# Shaping an antibody against a bdelloid MRH domain protein

The starting design is an antibody Fv modelled against an MRH domain-containing protein from Bdelloidea, possibly a single domain of it. Every structure and effect here is a prediction, and none rests on measured binding.

Target sequence: MGIPAFRHIRNGEFYYSYNPCYPFSEESACINVAICQIYKDESASFILGYNSQVTWSISADGKVTLIYSTDDRQTIVNLVCSQELDQLIINGEYEHKHYNLTLSSKCACWNQC

Starting design: VH: EVKLLESGPGLVAPSESLSITCTISGFSMTNLELSWIRQPPGKGLEWLGVIYDDDIKDFNSLFKSRLSITRDNSKSQVFLEMDSLQTDDTAMYYCAKREFRLNKEYWGQGTSVTVSS VL: EIVMTQSPKFMSTSIGDRVNITCKATQNVGNIVTWYQQKPGQSPQALIFLASFRTTGVPARFTGSGSGTDFTLTINNVKSEDLADYFCLQSYQLPPTFGSGTKLEIK

Predicted structure:
């Protein structure tokens, strides 16, 4: 069980933790997950996705989108090619229980990993 | 197999209220995300509102003052109520359910509602 | 409210053709756009969600593209069963709003 690759990235009243490669556990609710949402005061946490429940698509212009699902939540992660340090951007919860994230990484560039 | 079936009154007099039932089979109510959409004759689609399994609801602001969405988990039913109907509320009314794990939507066949005196 | 301007309103095409249907949003909606097909006498069915993801069972000849404000549904190698109305929907901001629709006829 690893630690999240991106830990406690803040957006509003929440922290978000994410590991695209390996499951991690954080707080009592997020056990072996890909994505965890945590209240700023740590009073509760929610599973936003599992590494085993991801699908993806490539748009006509080559952009990759990942879709993580749980029984009651869905998170999209837009992959952006970048040669800079890896960055996770929390675009937000655009609909109740639907989340929009962006991962900027050189691994999102074709043939760069 | 998930199935949705709308049932409603068919004909309603102006100024009266509408109640439509969406009956869900083949799926648990524990992960519900169910929307109501209508389609006036020969026209496009209008989103009315949504209810989630934690009872959070969102409504189209154009209709919010006249709409209520409720559910009965024991009967696997969701209810749409609309007050103060007028003739331009004549439409096919649909319920639709999103299924996150399958990336799929299920729609009922619709129920026709005509508002006429 | 975000308006989805859909074009064309009507298209007549031949079997085997390639068809493009567009939607333009009045504001940036990211990629949170769904395309629907409604065959005569039937309820709508989702074809493409999140601008480019085909739903289960949708033939590969249907593709979606775009982000931000401009979105396109492409039907390659049109077949007779593609006779339908097509709608886009943005779900980025409440209320979700549909385009006015495109009626596709097959010559």
């Amino acid at each position: 069980m690893g630690i999240p690759a991106f830990r406690h990235i803040r957006n509003g009243e929440f922290y978000y933790s994410y590991n695209p490669c390996y499951p991690f556990s954080e707080e009592s609710a997020c056990i072996n997950v890909a994505i965890c949402q945590i209240y700023k005061d740590e009073s509760a946490s929610f599973i936003l996705g599992y590494n085993s429940q991801v699908t993806w698509s490539i748009s006509a212009d080559g952009k990759v989108t990942l879709i993580y699902s749980t029984d009651d939540r869905q998170t999209i992660v837009n992959l952006v090619c970048s040669q800079e340090l890896d960055q996770l951007i929390i675009n937000g919860e655009y609909e109740h229980k639907h989340y929009n994230l962006t991962l900027s990484s050189k691994c999102a560039c074709w043939n760069q990993c | 197999e998930v199935k949705l079936l709308e049932s409603g009154p068919g004909l309603v007099a102006p100024s009266e209220s509408l109640s439509i039932t969406c009956t869900i089979s083949g799926f648990s109510m524990t992960n519900l995300e169910l929307s109501w959409i209508r389609q006036p004759p020969g026209k496009g689609l209008e989103w009315l509102g949504v209810i989630y399994d934690d009872d959070i609801k969102d409504f189209n602001s154009l209709f919010k003052s006249r709409l209520s969405i409720t559910r009965d988990n024991s009967k696997s039913q969701v209810f749409l109520e609309m007050d103060s109907l007028q003739t331009d509320d004549t439409a096919m009314y649909y319920c639709a359910k999103r299924e996150f794990r399958l990336n799929k939507e299920y729609w009922g066949q619709g129920t026709s509602v005509t508002v006429s005196s | 409210e975000i308006v989805m301007t859909q074009s064309p309103k009507f298209m007549s095409t031949s079997i085997g053709d390639r068809v493009n249907i567009t939607c333009k949003a009045t504001q940036n909606v990211g990629n949170i756009v769904t395309w629907y097909q409604q065959k005569p006498g039937q309820s709508p069915q989702a074809l493409i969600f999140l601008a480019s993801f085909r739903t289960t069972g949708v033939p590969a000849r249907f593709t979606g593209s775009g982000s931000g404000t401009d979105f396109t549904l492409t039907i390659n190698n049109v077949k007779s069963e593609d006779l339908a109305d097509y709608f886009c929907l943005q779900s980025y901001q409440l209320p979700p709003t549909f385009g006015s629709g495109t009626k596709l006829e097959i010559k």

Residues are numbered sequentially along each chain, not by an antibody scheme. The heavy chain meets the target's charged loops around D71, D72, H96 and K97, and also reaches E95. The light chain lies across the target's strands, covering I67, I76 and Y94.

## Step 1: Light-chain P96H

Can you tell how binding shifts, if at all, with light-chain P96H? It is predicted to shift upward.

The proline in CDR-L3 has no lasting contact with the target, while histidine just reaches target E95. A polar ring may suit that carboxylate, though so faint a contact explains little. This design becomes the running best.

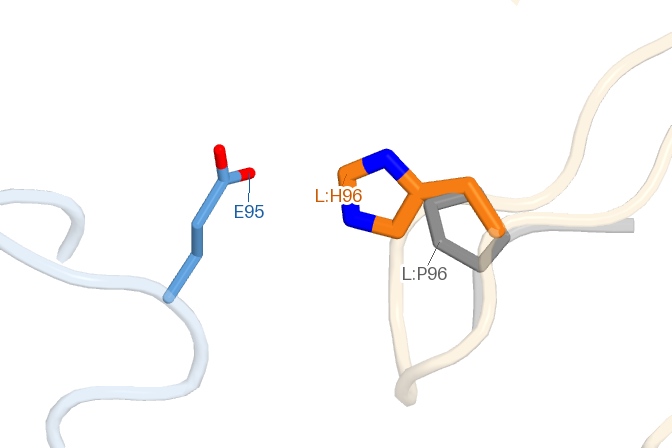
Light-chain P96H beside target E95, with the old side chain gray, the new one orange and the target blue. The close-ups each come from a single predicted structure, whose polar contacts are dashed; a bond that most other predictions lack is treated as absent in the text.

## Step 2: Heavy-chain I56V

Is the effect of heavy-chain I56V on affinity positive, negative or null? The predicted effect is about null.

Both side chains rest against target H96, so isoleucine's extra carbon seems dispensable at this CDR-H2 position. The running best keeps I56.

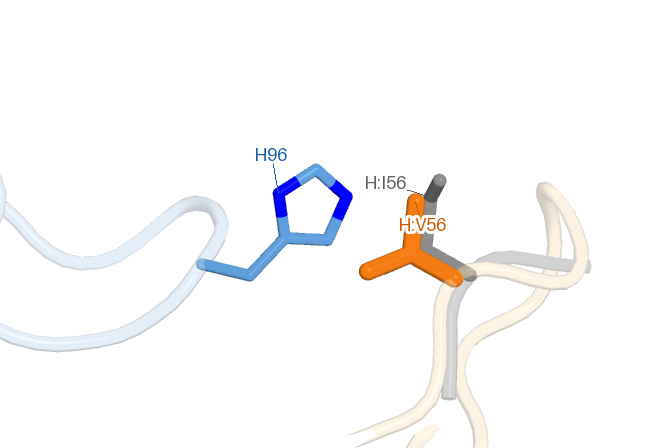
Heavy-chain I56V beside target H96.

## Step 3: Light-chain I32L/S91R

True or false: compared with the running best, light-chain I32L/S91R changes binding very little. True, as modelled.

In CDR-L1, leucine keeps isoleucine's contact with target Y94 but loses target I76. In CDR-L3, serine grazes target Y94 and E95, whereas arginine grazes only the tyrosine and forms no salt bridge. Elsewhere, heavy-chain D53 no longer crowds the like charge of target D72. Neither change is kept.

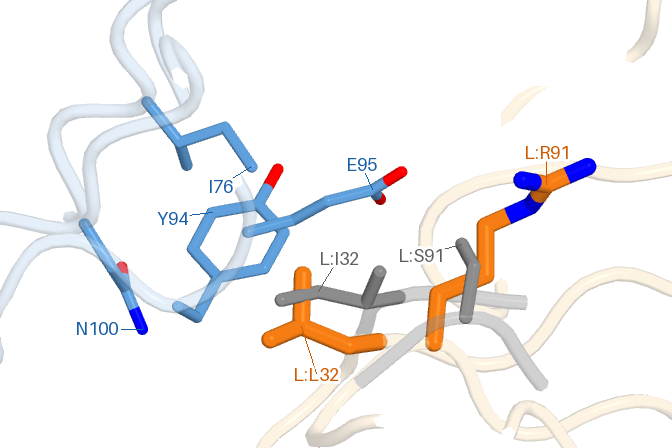
Light-chain I32L/S91R with target I76, Y94, E95 and N100.

## Step 4: Heavy-chain I56V/F100Y, light-chain S52R

Which way does binding move with heavy-chain I56V/F100Y and light-chain S52R? The prediction moves downward.

Valine still meets target H96. In CDR-H3, tyrosine retains phenylalanine's contacts with target D72, Q74 and H98 but misses R73. In CDR-L2, arginine trades serine's hydrogen bond to target S57 for contact with S59, and light-chain I32 loses target I76. Since I56V alone makes little difference, the other changes are likelier causes. All are dropped.

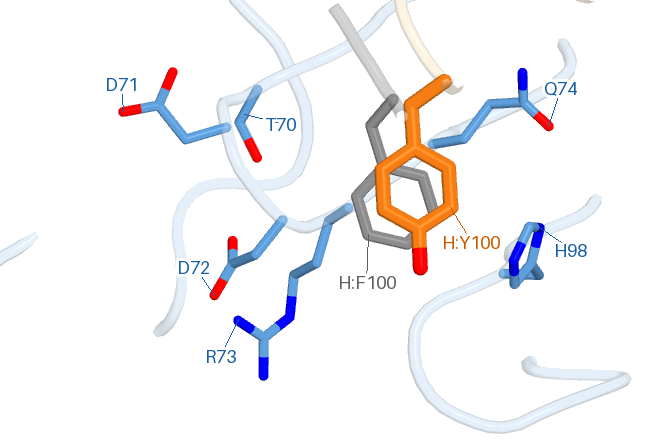
Heavy-chain F100Y among target T70, D71, D72, R73, Q74 and H98.

## Step 5: Heavy-chain R101F, light-chain L50D/S91K

Do heavy-chain R101F and light-chain L50D/S91K have a positive, negative or null effect on affinity? Strongly negative, by prediction.

The complex cannot be placed reliably, so only the old contacts offer clues. Heavy-chain R101 in CDR-H3 makes a salt bridge to target D71 and a hydrogen bond to target Q53, which phenylalanine's side chain cannot do. Light-chain L50 covers target I67 and I76, a greasy patch that should suit aspartate poorly. Light-chain S91 has little contact to lose. The blame cannot be divided, and the running best stands.

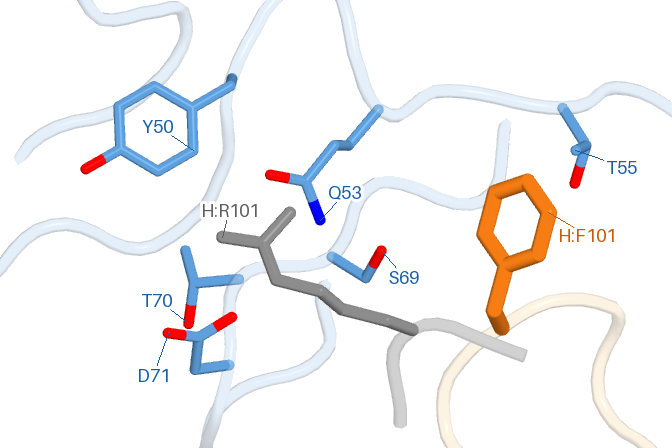
Heavy-chain R101F near target Q53, T70 and D71.

## Step 6: Heavy-chain N31I/R101Y, light-chain H96Y

True or false: heavy-chain N31I/R101Y with light-chain H96Y leaves binding much as it is. False; predicted binding deteriorates sharply.

Again no dependable arrangement emerges. In the running best, heavy-chain N31 in CDR-H1 lies against target D71 and D72, and light-chain H96 skims target E95. As in step 5, an aromatic ring replaces the arginine paired with target D71. That suggests the charge matters, although neither step isolates it. Nothing carries forward.

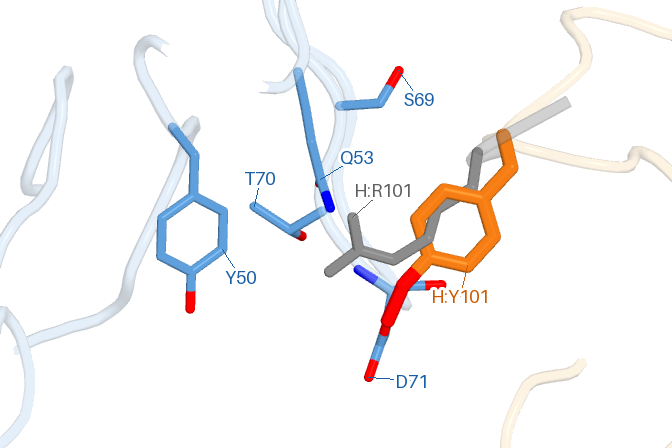
Heavy-chain R101Y near target Y50, Q53, S69, T70 and D71.

## Step 7: Heavy-chain Y52F/F100Y, light-chain S91I

How does binding shift, if at all, with heavy-chain Y52F/F100Y and light-chain S91I? It is computed to shift far downward.

Without its hydroxyl, heavy-chain residue 52 in CDR-H2 still touches target H96 but cannot hydrogen-bond to target E95. Heavy-chain Y100 again misses target R73, and light-chain I91 is as marginal as the serine. Heavy-chain E33 also loses a hydrogen bond to target H98, and heavy-chain D54 its packing against target H96. Polar contacts in this region seem to loosen together. The changes are discarded.

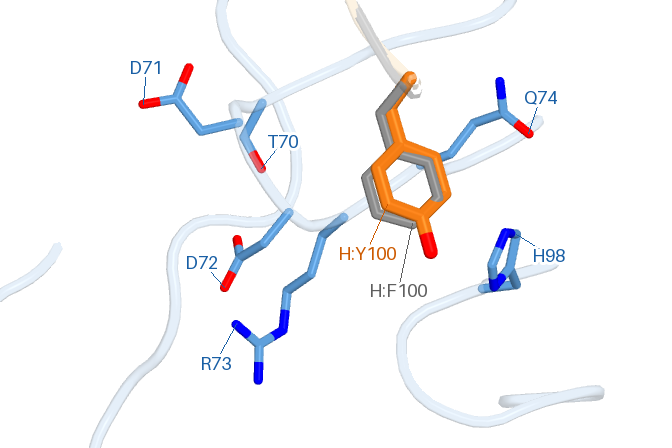
Heavy-chain F100Y with target D72, R73, Q74 and H98.

## Step 8: Heavy-chain Y52K

Is heavy-chain Y52K positive, negative or null for affinity? It is predicted to be strongly negative.

Lysine might seem a natural partner for target E95, yet this change alone leaves the docking uncertain. Tyrosine offers a hydroxyl to target E95 while laying its ring against target H96. Phenylalanine supplies only the ring, and lysine only a flexible donor, so the position probably needs both features together. The tyrosine stays.

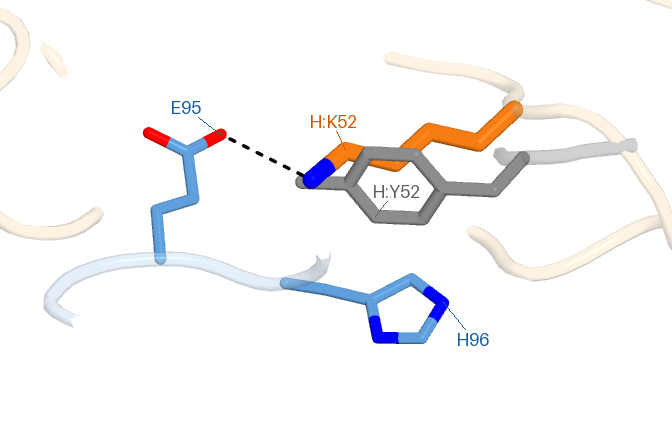
Heavy-chain Y52K beside target E95 and H96.

## Step 9: Heavy-chain N31T/D53N/F100L

True or false: heavy-chain N31T/D53N/F100L barely alters binding. False; predicted binding improves.

Heavy-chain D53 in CDR-H2 forms a salt bridge with target K97 but sits close to the negative target D72. Neutral asparagine hydrogen-bonds to both, plausibly relieving repulsion. Threonine keeps the contact with target D71 while giving up D72, and leucine covers target D72, R73, Q74 and H98 just as phenylalanine does. Heavy-chain N103 gains a hydrogen bond to target T55. No single change can claim the gain, and all three enter the running best.

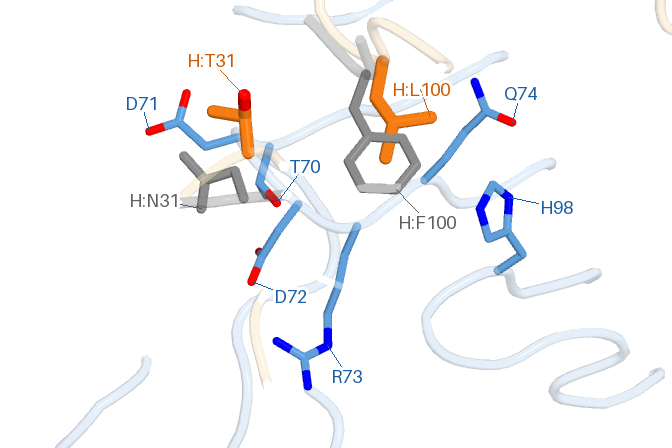
Heavy-chain N31T/F100L with target T70, D71, D72, R73, Q74 and H98.

## Step 10: Light-chain F49Y/F53T

Where does light-chain F49Y/F53T take binding? In the prediction, it hardly shifts.

Framework residue F49 leans on target I67, while tyrosine only brushes target T55 and I67. In CDR-L2, F53 spreads over target W56, S57, T65 and I67. Threonine reaches only target S57, but adds a hydrogen bond that may offset the lost packing. Light-chain S67 loses its bond to target K63. The running best retains both phenylalanines.

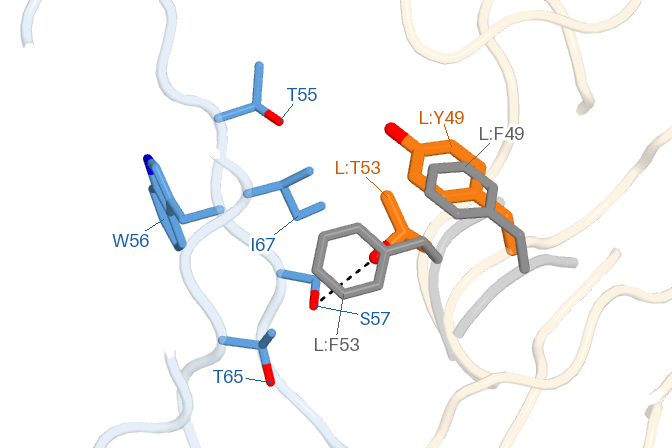
Light-chain F49Y/F53T with target T55, W56, S57, T65 and I67.

## Step 11: Heavy-chain T31S/D54N, light-chain F53P

Is the effect of heavy-chain T31S/D54N with light-chain F53P positive, negative or null? Modelled affinity suffers a large negative effect.

Serine has a weaker hold on target D71 than threonine. Asparagine in CDR-H2 preserves the hydrogen bond to target H96 but loses the packing there and the salt bridge to target K97. Proline touches only target S57, without the hydrogen bond threonine offers in step 10, and may strain CDR-L2. Any of these could contribute, and none is kept.

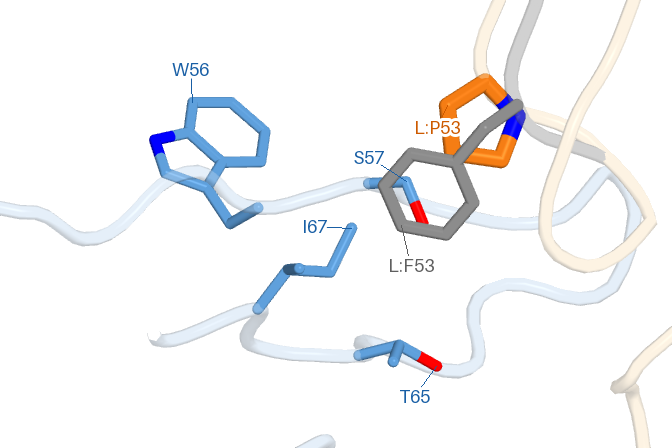
Light-chain F53P with target W56, S57, T65 and I67.

## Step 12: Heavy-chain T30I/Y52F, light-chain N31Y

True or false: heavy-chain T30I/Y52F with light-chain N31Y has little effect on binding. False; binding is expected to deteriorate.

In CDR-L1, tyrosine keeps asparagine's hydrogen bond to target N78, adds one to target N100 and packs against target I76. Heavy-chain residue 30 remains peripheral, skimming target D71 as well as D72. Heavy-chain F52, however, loses target E95, and neighboring packing on target H96 and H98 thins. The missing hydroxyl is a plausible cause, consistent with steps 7 and 8. The running best is unchanged.

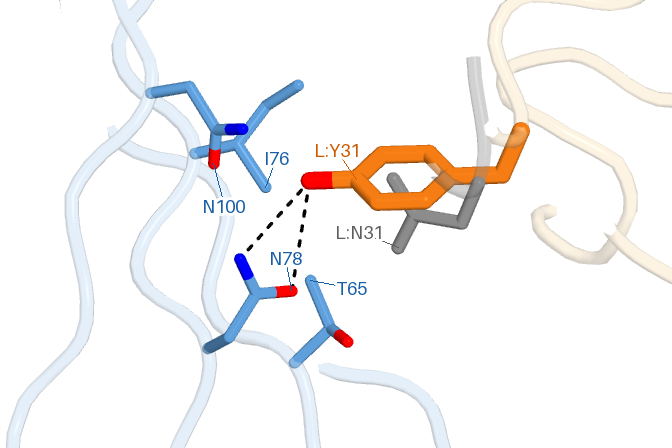
Light-chain N31Y with target T65, I76, N78 and N100.

## Step 13: Light-chain Y92L

Does binding shift with light-chain Y92L? No appreciable shift is predicted.

Leucine lies against target Y94 as the tyrosine does, suggesting that this CDR-L3 contact needs nonpolar bulk more than an aromatic ring. The running best keeps its tyrosine.

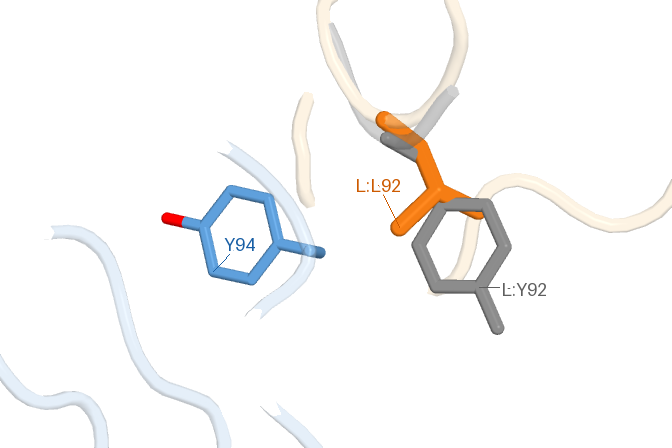
Light-chain Y92L beside target Y94.

## Step 14: Light-chain L50I/L94Y

Is light-chain L50I/L94Y positive, negative or null for affinity? The computed effect is positive.

Isoleucine preserves leucine's cover of target I67 and I76. Light-chain L94 in CDR-L3 has no stable partner, whereas tyrosine reaches target E95 and hydrogen-bonds to the backbone of target H96. These new contacts may explain the gain, though the changes are not tested separately.

Light-chain H96 also settles against target E95, and hydrogen bonds appear from light-chain S52 to target S57 and through the backbone between heavy-chain L100 and target S69. Heavy-chain R101 loses packing against target D71 but keeps the salt bridge. Both changes join the running best.

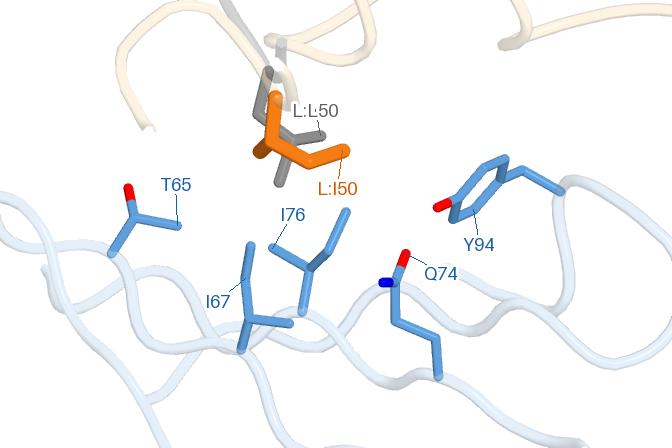
Light-chain L50I with target T65, I67, Q74, I76 and Y94.

## Step 15: Heavy-chain T31N/E33Q/I56Y

True or false: heavy-chain T31N/E33Q/I56Y changes binding very little. False; modelled binding weakens.

The changes at positions 31 and 56 maintain their contacts with target D71 and H96, respectively. In CDR-H1, glutamine removes a like charge near target E95, but gives up glutamate's hydrogen bond and packing with target H98, bonding to the backbone of target D72 instead. Packing on target Y94, E95 and H98 also fades elsewhere. Relieving repulsion may not repay those losses. The changes are set aside.

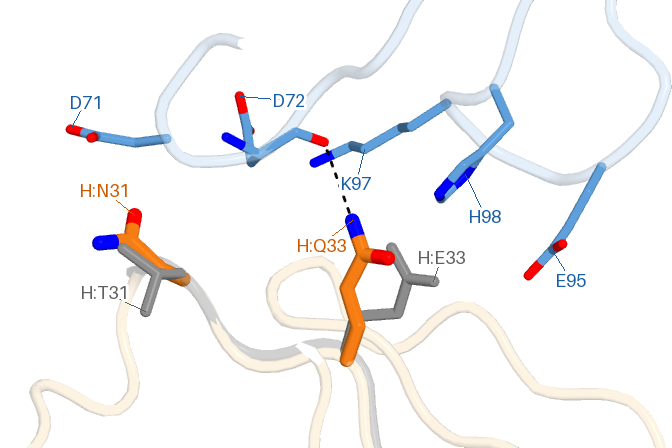
Heavy-chain T31N/E33Q with target D71, D72, E95, K97 and H98.

## The final design and what the target wants

The best design comes from step 14 and carries heavy-chain N31T/D53N/F100L and light-chain L50I/L94Y/P96H. Its interface is modelled with confidence, and it is predicted to bind far better than the starting design.

Final design: VH: EVKLLESGPGLVAPSESLSITCTISGFSMTTLELSWIRQPPGKGLEWLGVIYNDDIKDFNSLFKSRLSITRDNSKSQVFLEMDSLQTDDTAMYYCAKRELRLNKEYWGQGTSVTVSS VL: EIVMTQSPKFMSTSIGDRVNITCKATQNVGNIVTWYQQKPGQSPQALIFIASFRTTGVPARFTGSGSGTDFTLTINNVKSEDLADYFCLQSYQYPHTFGSGTKLEIK

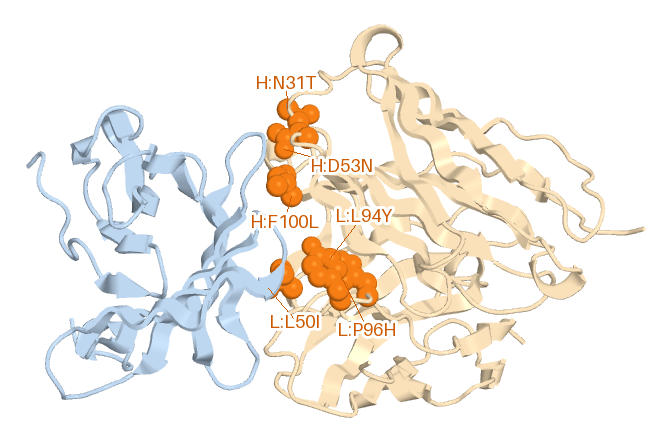
The final complex, with the target pale blue, the binder pale orange and side chains that differ from the start as orange spheres.

The predictions favor a close polar fit around target E95, H96, K97 and H98. The clearest case is tyrosine at heavy-chain 52, supported by heavy-chain E33, D54 and R98, with tyrosine at light-chain 94 and histidine at light-chain 96. Beside the target's acidic loop, they favor arginine at heavy-chain 101, neutral asparagine at 53, threonine at 31 and leucine at 100. Over target I67 and I76, they favor an aliphatic residue at light-chain 50. Similar nonpolar side chains are tolerated at heavy-chain 56 and light-chain 92.

The predictions argue most directly against lysine at heavy-chain 52. With less certainty, because the changes come in groups, they also discourage phenylalanine there, tyrosine at heavy-chain 100, aromatics at heavy-chain 101, aspartate at light-chain 50, proline at light-chain 53, and neutralizing heavy-chain E33 or D54.